# Fitting a nanobody to a DNA polymerase beta domain-containing protein

An aspartate on a beta strand stands out at this site, where residues from two of the starting nanobody's loops converge on it. Around it lie more acidic side chains and several aromatic and aliphatic ones. The target is a DNA polymerase beta domain-containing protein from Cyanophyceae.

Target sequence: MDLSSDILITRLREHAPIWSERFGVRSLRMFGSWARGTATPGSDVDLLVEFEGPATARRFYGLQLFLEDLLQQPIDLVTERALREELRSSVEADAITL

Starting nanobody: QVQLVESGGGLVRPGGSLRLSCAASGSSLSIYRVGWYRQAPGKQRELVARIFPGGLTYYADSVKGRFTISRDNAKNAVYLQMNSLKPEDTAVYYCNAARSKYAEEEYWGQGTQVTVSS

Every structure and outcome here is a prediction about the interface, and none has been checked by experiment. Each round makes one or more swaps in the reference, meaning the best design so far. Numbering runs sequentially along each chain and follows no antibody scheme.

## S30A/R99L

The binder's Ser30, in CDR1, grazes target Tyr61, while Arg99, in CDR3, brushes target Phe60, Asp76 and Leu77. What happens when they become alanine and leucine?

Computed binding goes up, and both swaps enter the reference. Ala30 stays peripheral, but Leu99 rests against Phe60. A hydrophobic side chain plausibly suits that ring, although the two swaps cannot be credited separately.

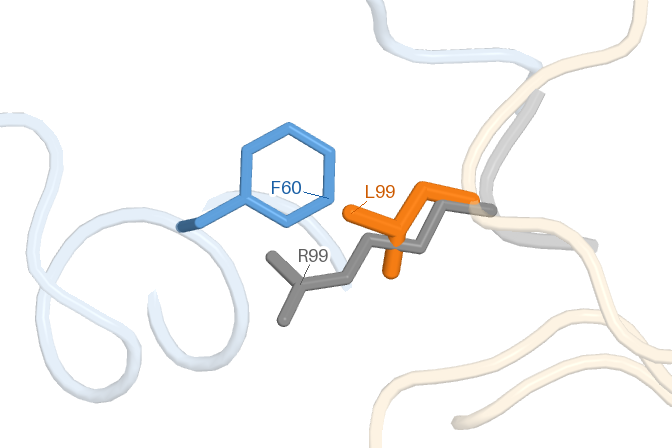
R99L beside target Phe60, with the old side chain gray, the new one orange and the target's residues blue. In every panel, a dashed line is a polar contact in that particular model; only those that persist from model to model count as bonds in the text.

## L56I

In CDR2, the binder's Leu56 lies against target Gln73 and Pro74. Does its isomer, isoleucine, make a difference?

It scores above the reference and is carried forward. Ile56 keeps both neighbors and adds target Glu68 and Gln72, suggesting that branching nearer the backbone fits this surface more closely.

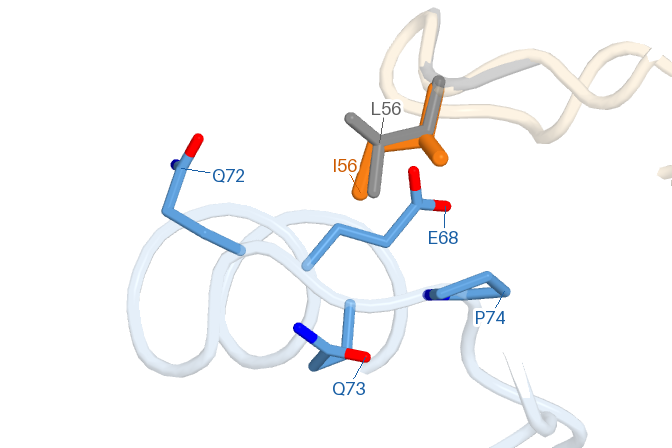
L56I with target Glu68, Gln72, Gln73 and Pro74.

## P53R

The binder's Pro53, also in CDR2, sits against Tyr61 and Gln64 on a target helix. How does arginine fare here?

Computed binding drops sharply, and the nanobody can no longer be placed reliably, so there are no new contacts to read. Proline may supply a compact fit and a loop shape that a long, flexible side chain cannot.

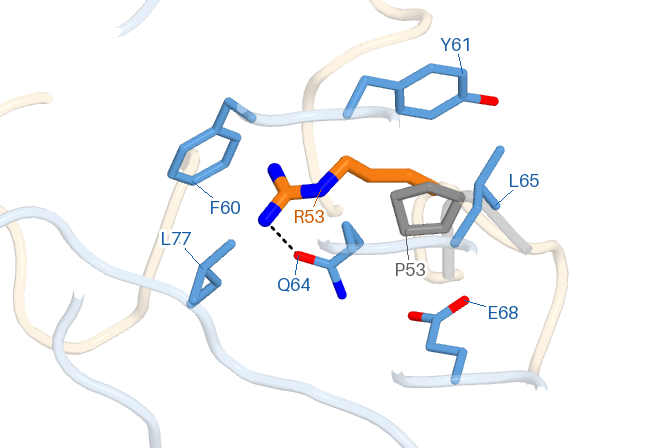
P53R with target Tyr61, Gln64 and their neighbors.

## G54N/I56M

The backbone of binder Gly54 hydrogen-bonds to target Glu68, and Ile56 covers target Glu68 and Gln72 through Pro74. What do asparagine and methionine do in their places?

The pair scores far below the reference, with no dependable binding geometry. The loop may need glycine's backbone freedom, isoleucine's shape, or both.

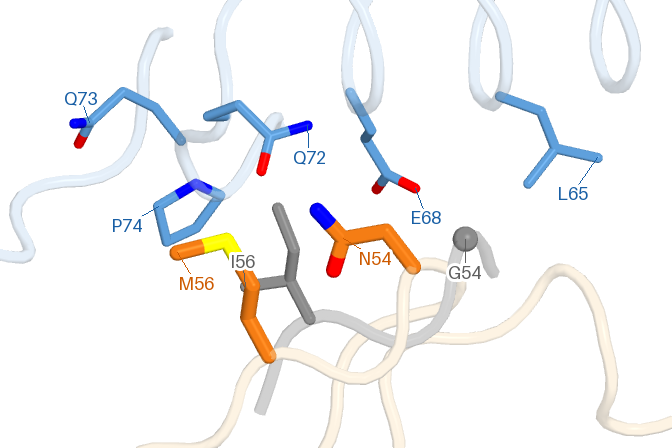
G54N/I56M with target Leu65, Glu68, Gln72, Gln73 and Pro74.

## Y102F/E104S

CDR3's Tyr102 nestles among target Phe31, Asp46, Asp76, Val78 and Leu87, hydrogen-bonding to Asp46 and, backbone to backbone, to Arg84. Binder Glu104 leans on that arginine, near the target's like-charged Glu86. What follows from phenylalanine and serine?

Computed binding holds about level, and the reference stays. Phe102 keeps the packing and backbone bond but loses the bond to Asp46. Ser104 still meets Arg84, without the charge conflict. Either both changes matter little or they offset each other.

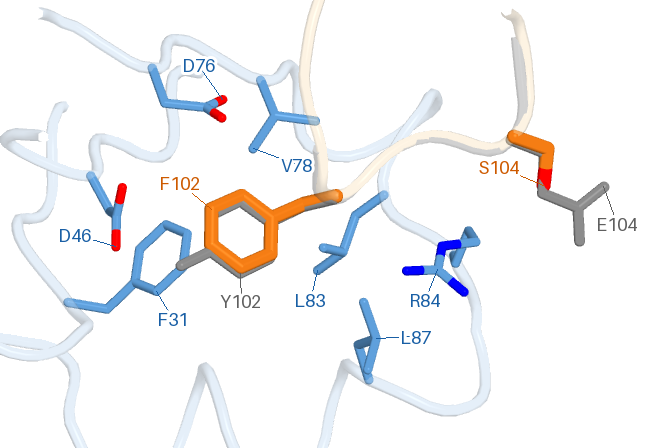
Y102F/E104S amid target Phe31, Asp46, Asp76 and Arg84.

## R33T/I56P

CDR1's Arg33 forms salt bridges with target Asp44 and Asp76, while binder Ile56 lies along the target loop bearing Pro74. How does the design respond to threonine and proline?

Computed binding falls steeply, and the modelled placement becomes uncertain. Threonine removes a charge and proline constrains the CDR2 backbone, but this round cannot tell their effects apart.

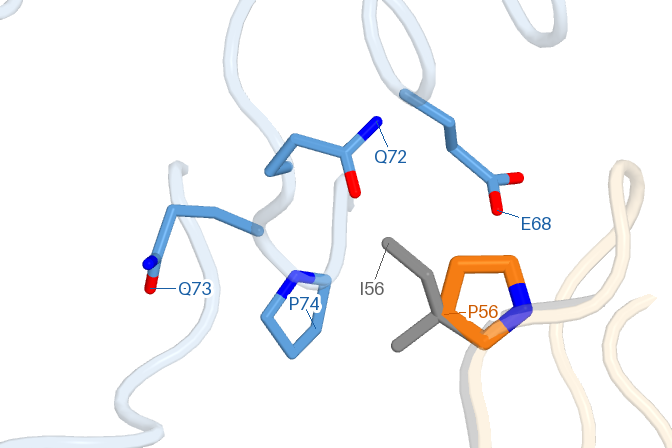
I56P laid onto the reference's pose, with target Glu68, Gln72, Gln73 and Pro74.

## S100N/K101L

In CDR3, Ser100 hydrogen-bonds to target Asp76 and touches Val78. Its neighbor Lys101 pairs with target Asp44 and makes backbone hydrogen bonds to Asp76 and Arg84. What if they become asparagine and leucine?

The variant scores far below the reference and yields no trustworthy complex. Enlarging the serine while removing a positive charge probably makes a poor match for this acidic patch.

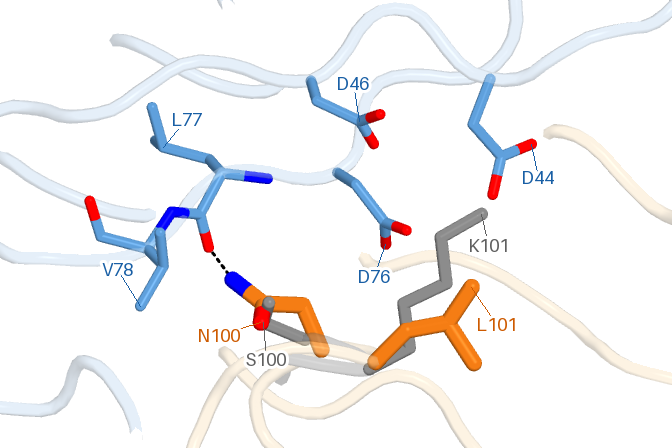
S100N/K101L with target Asp44, Asp46, Asp76, Leu77 and Val78.

## P53K

Binder Pro53 still rests on target Tyr61 and Gln64. What does lysine, with its slender chain and terminal amine, do there?

Computed binding goes down a long way, leaving the nanobody's position unresolved. As with arginine, the likely trouble is trading a small, rigid ring for a long, charged chain.

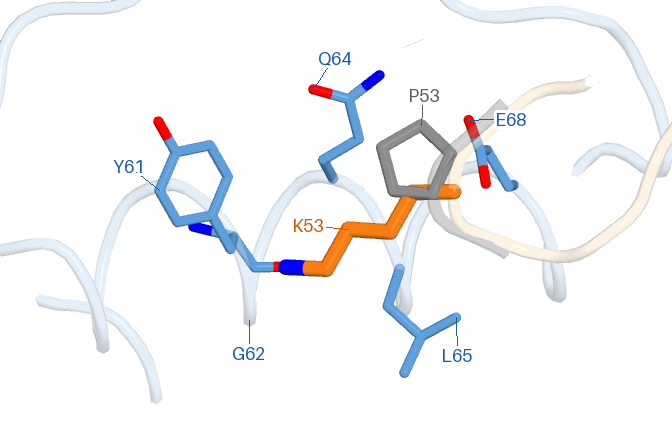
P53K with target Tyr61, Gln64, Leu65 and Glu68.

## A30Y/Y102D

Binder Ala30 lies against target Tyr61, and binder Tyr102 fills the pocket containing target Asp46 and Asp76. Where do tyrosine at 30 and aspartate at 102 take the design?

It scores far below the reference. Tyr30 still meets Tyr61, but Asp102 packs only against target Phe31 and Leu87 and brings negative charge near both aspartates. Repulsion and lost packing probably outweigh the new salt bridges that binder Lys101 makes to those same residues.

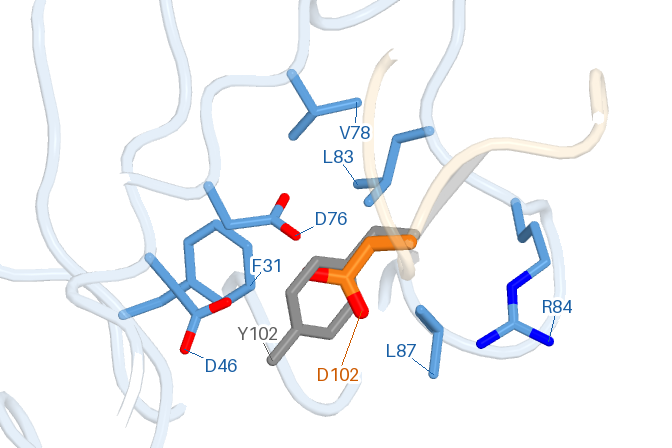
Y102D amid target Phe31, Asp46, Asp76 and Leu87.

## R33N/F52T

Binder Arg33 bridges to target Asp44 and Asp76, and CDR2's Phe52 presses on target Pro74. What comes of the smaller, polar asparagine and threonine?

Computed binding goes up, making this the new reference. Asn33 only skims target Ile75, while Thr52 keeps Pro74 and hydrogen-bonds to target Glu68. Binder Arg50 takes over the salbridge to Asp44, and Ile56 loses target Gln72. The new polar contacts may more than repay those lost, though neither swap is tested alone.

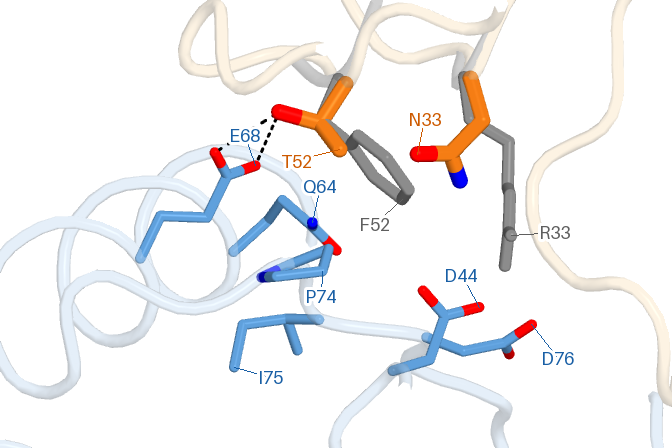
R33N/F52T with target Asp44, Glu68, Pro74, Ile75 and Asp76.

## A30S/I56L

Binder Ala30 now just reaches target Tyr61, while Ile56 contacts target Glu68, Gln73 and Pro74. What does restoring the original serine and leucine do?

The result scores below the reference. Ser30 remains marginal, and Leu56 loses Glu68. Together with the earlier single swap at 56, this suggests that isoleucine's shape matters.

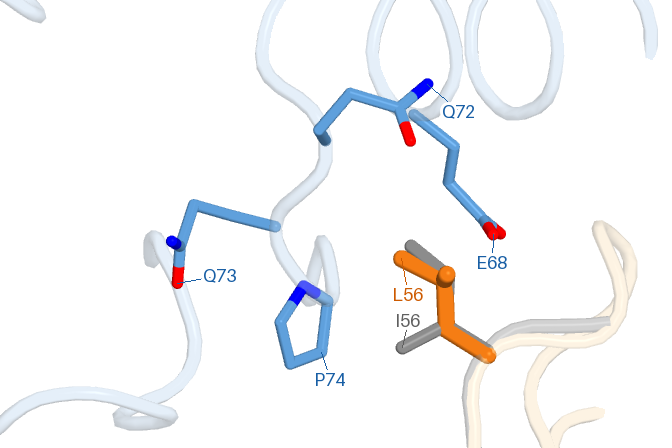
I56L with target Glu68, Gln72, Gln73 and Pro74.

## A30L/Y102L

Binder Ala30 grazes target Tyr61, and Tyr102 counts target Val78 among its pocket partners. How does leucine serve at both positions?

Computed binding goes down heavily. Leu30 makes fuller contact with Tyr61, while Leu102 keeps the backbone bond but loses Val78 and the hydrogen bond to target Asp46. Leucine may fill this pocket less well than a flat ring does.

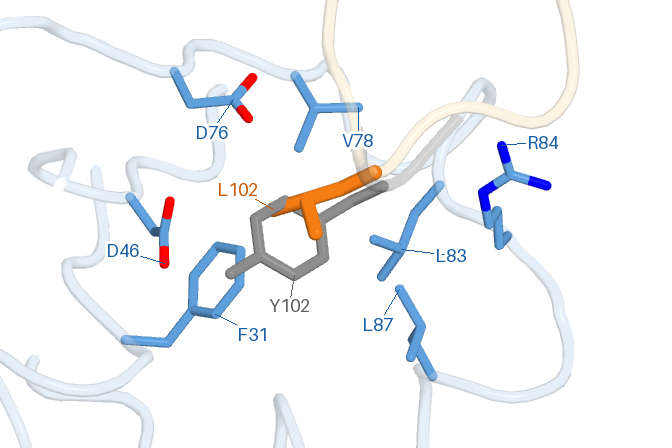
Y102L amid target Phe31, Asp46, Asp76 and Val78.

## A30G/P53T

Target Tyr61 meets binder Ala30 lightly and Pro53 more fully, with the proline also touching target Gln64. What happens with glycine at 30 and threonine at 53?

This pair scores far below the reference. Gly30 has no lasting contact, Thr53 only brushes the helix, and binder Tyr102 loses target Val78. Gains elsewhere, including a salt bridge from binder Arg50 to target Asp76, do not compensate. Losing proline is a likely cause, given the other swaps at 53.

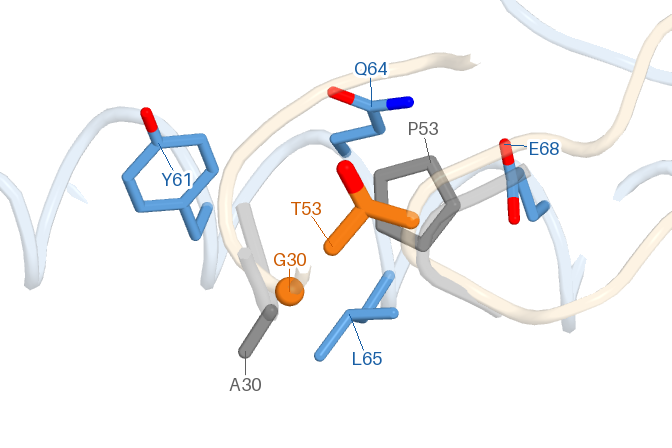
A30G/P53T with target Tyr61, Gln64, Leu65 and Glu68.

## A30E/S100N

Binder Ala30 skims target Tyr61, while Ser100 bonds to target Asp76 beside Val78. How do glutamate and asparagine compare?

Computed binding falls by a wide margin. Glu30 lies against Tyr61. Asn100 spreads over target Asp76 through Val78, trading the Asp76 hydrogen bond for one to Leu77's backbone, and binder Ala103 loses target Ala82. Despite added contacts from binder Ile56 and Lys101, asparagine may unsettle CDR3, though glutamate could share the blame.

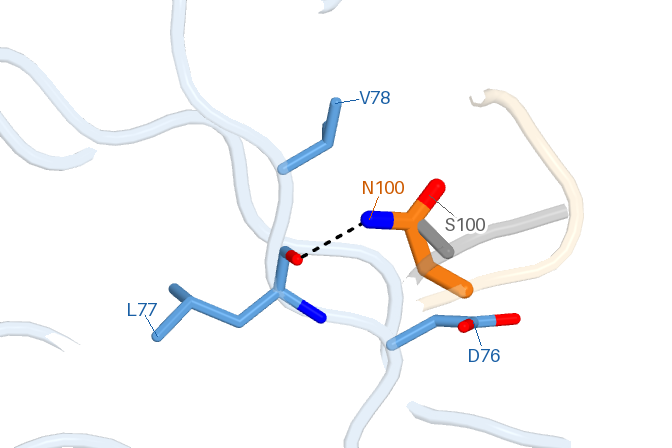
S100N with target Asp76, Leu77 and Val78.

## I31F

CDR1's Ile31 leans on target Tyr61. What does an aromatic phenylalanine change?

It scores about even with the reference and is not kept. The new ring retains Tyr61 and reaches target Ala57, an extra contact that apparently adds little.

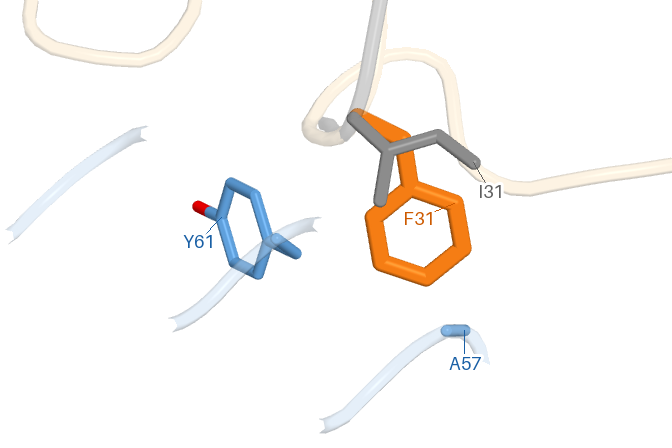
I31F with target Ala57 and Tyr61.

## L99Y/Y102W

Binder Leu99 rests on target Phe60, and Tyr102 occupies the pocket lined by target Asp76 and Val78. What is the effect of the larger tyrosine and tryptophan?

Computed binding goes down sharply. Tyr99 keeps Phe60 and adds target Val78 and Ala82. Trp102 still hydrogen-bonds to target Asp46 but loses its packing against Asp76 and Val78. The added bulk may keep CDR3 from seating as before.

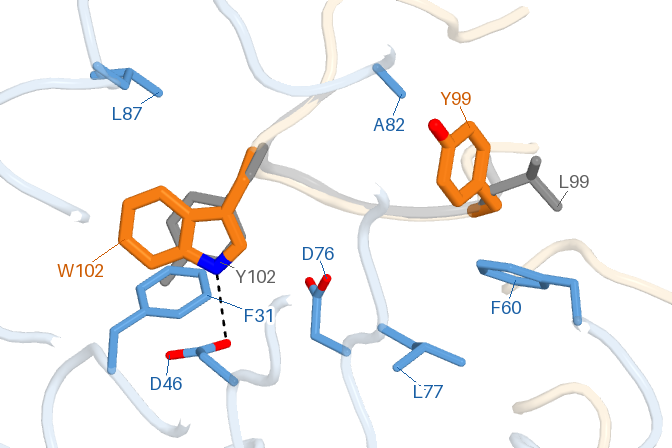
L99Y/Y102W with target Phe31, Asp46, Phe60, Asp76 and Ala82.

## G54I

Binder Gly54 engages target Glu68 through a backbone hydrogen bond. How does isoleucine do in its place?

It scores far below the reference, and no credible docked arrangement emerges. This single swap suggests that the loop needs glycine's small size or its unusual backbone angles.

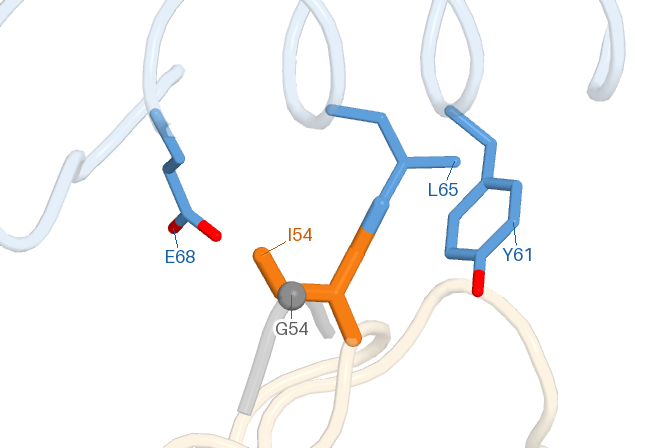
G54I with target Tyr61, Leu65 and Glu68.

## I31Y

Binder Ile31 again starts against target Tyr61. Does tyrosine, a ring with a hydroxyl, shift the balance?

Computed binding is essentially unchanged, so isoleucine stays. Like phenylalanine, Tyr31 touches target Ala57 as well as Tyr61, which points to a tolerant position.

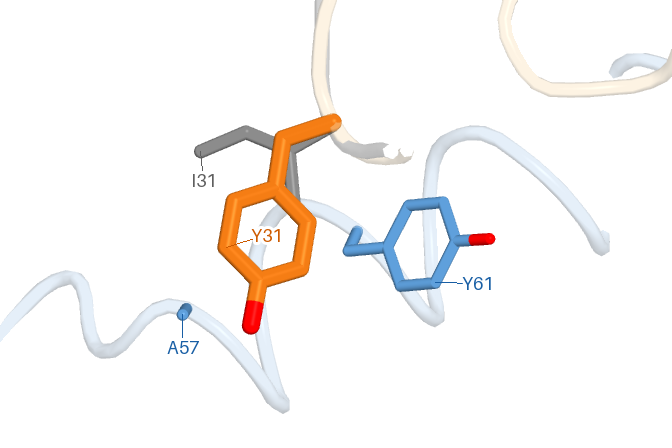
I31Y with target Ala57 and Tyr61.

## What this target wants from a binder

The best design emerges from the R33N/F52T round and carries S30A/R33N/F52T/L56I/R99L. Its computed binding is far above that of the starting nanobody, and its interface is predicted with confidence.

Final nanobody: QVQLVESGGGLVRPGGSLRLSCAASGSSLAIYNVGWYRQAPGKQRELVARITPGGITYYADSVKGRFTISRDNAKNAVYLQMNSLKPEDTAVYYCNAALSKYAEEEYWGQGTQVTVSS

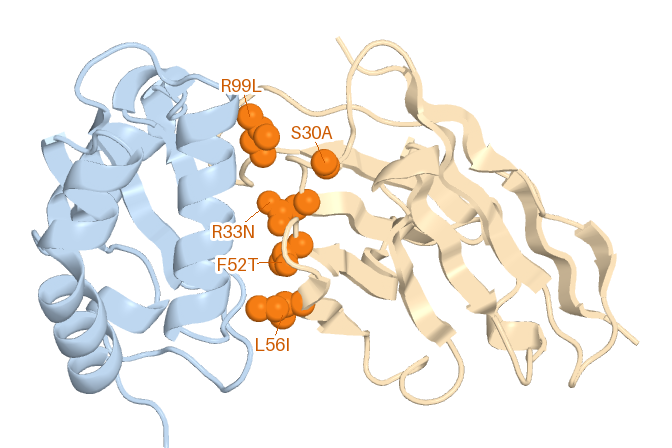
The whole final complex, with the target pale blue, the binder pale orange and side chains that differ from the start as orange spheres.

In the binder's CDR3, the predictions favor hydrophobic Leu99 against target Phe60, small, polar Ser100 at target Asp76, and positive Lys101 at target Asp44. Position 102 appears to want a single aromatic ring: tyrosine, or phenylalanine as tested alongside E104S. Variants with aspartate, leucine or tryptophan there all score far lower, though each carries a second swap.

In CDR2, they favor Pro53 against the target helix, Gly54 and Thr52 hydrogen-bonding to target Glu68, and beta-branched Ile56 beside target Pro74. With binder Arg50 reaching target Asp44, arginine at 33 appears dispensable. In CDR1, position 31 accepts isoleucine, phenylalanine or tyrosine, while position 30 is never changed alone and its preference remains uncertain.

The predictions argue against replacing Pro53 or Gly54 and, more tentatively, against enlarging Ser100 or pointing negative charge at the target's aspartates. They favor side chains that fit the site while preserving the loops' shape, and extra contacts alone do not reliably raise computed binding.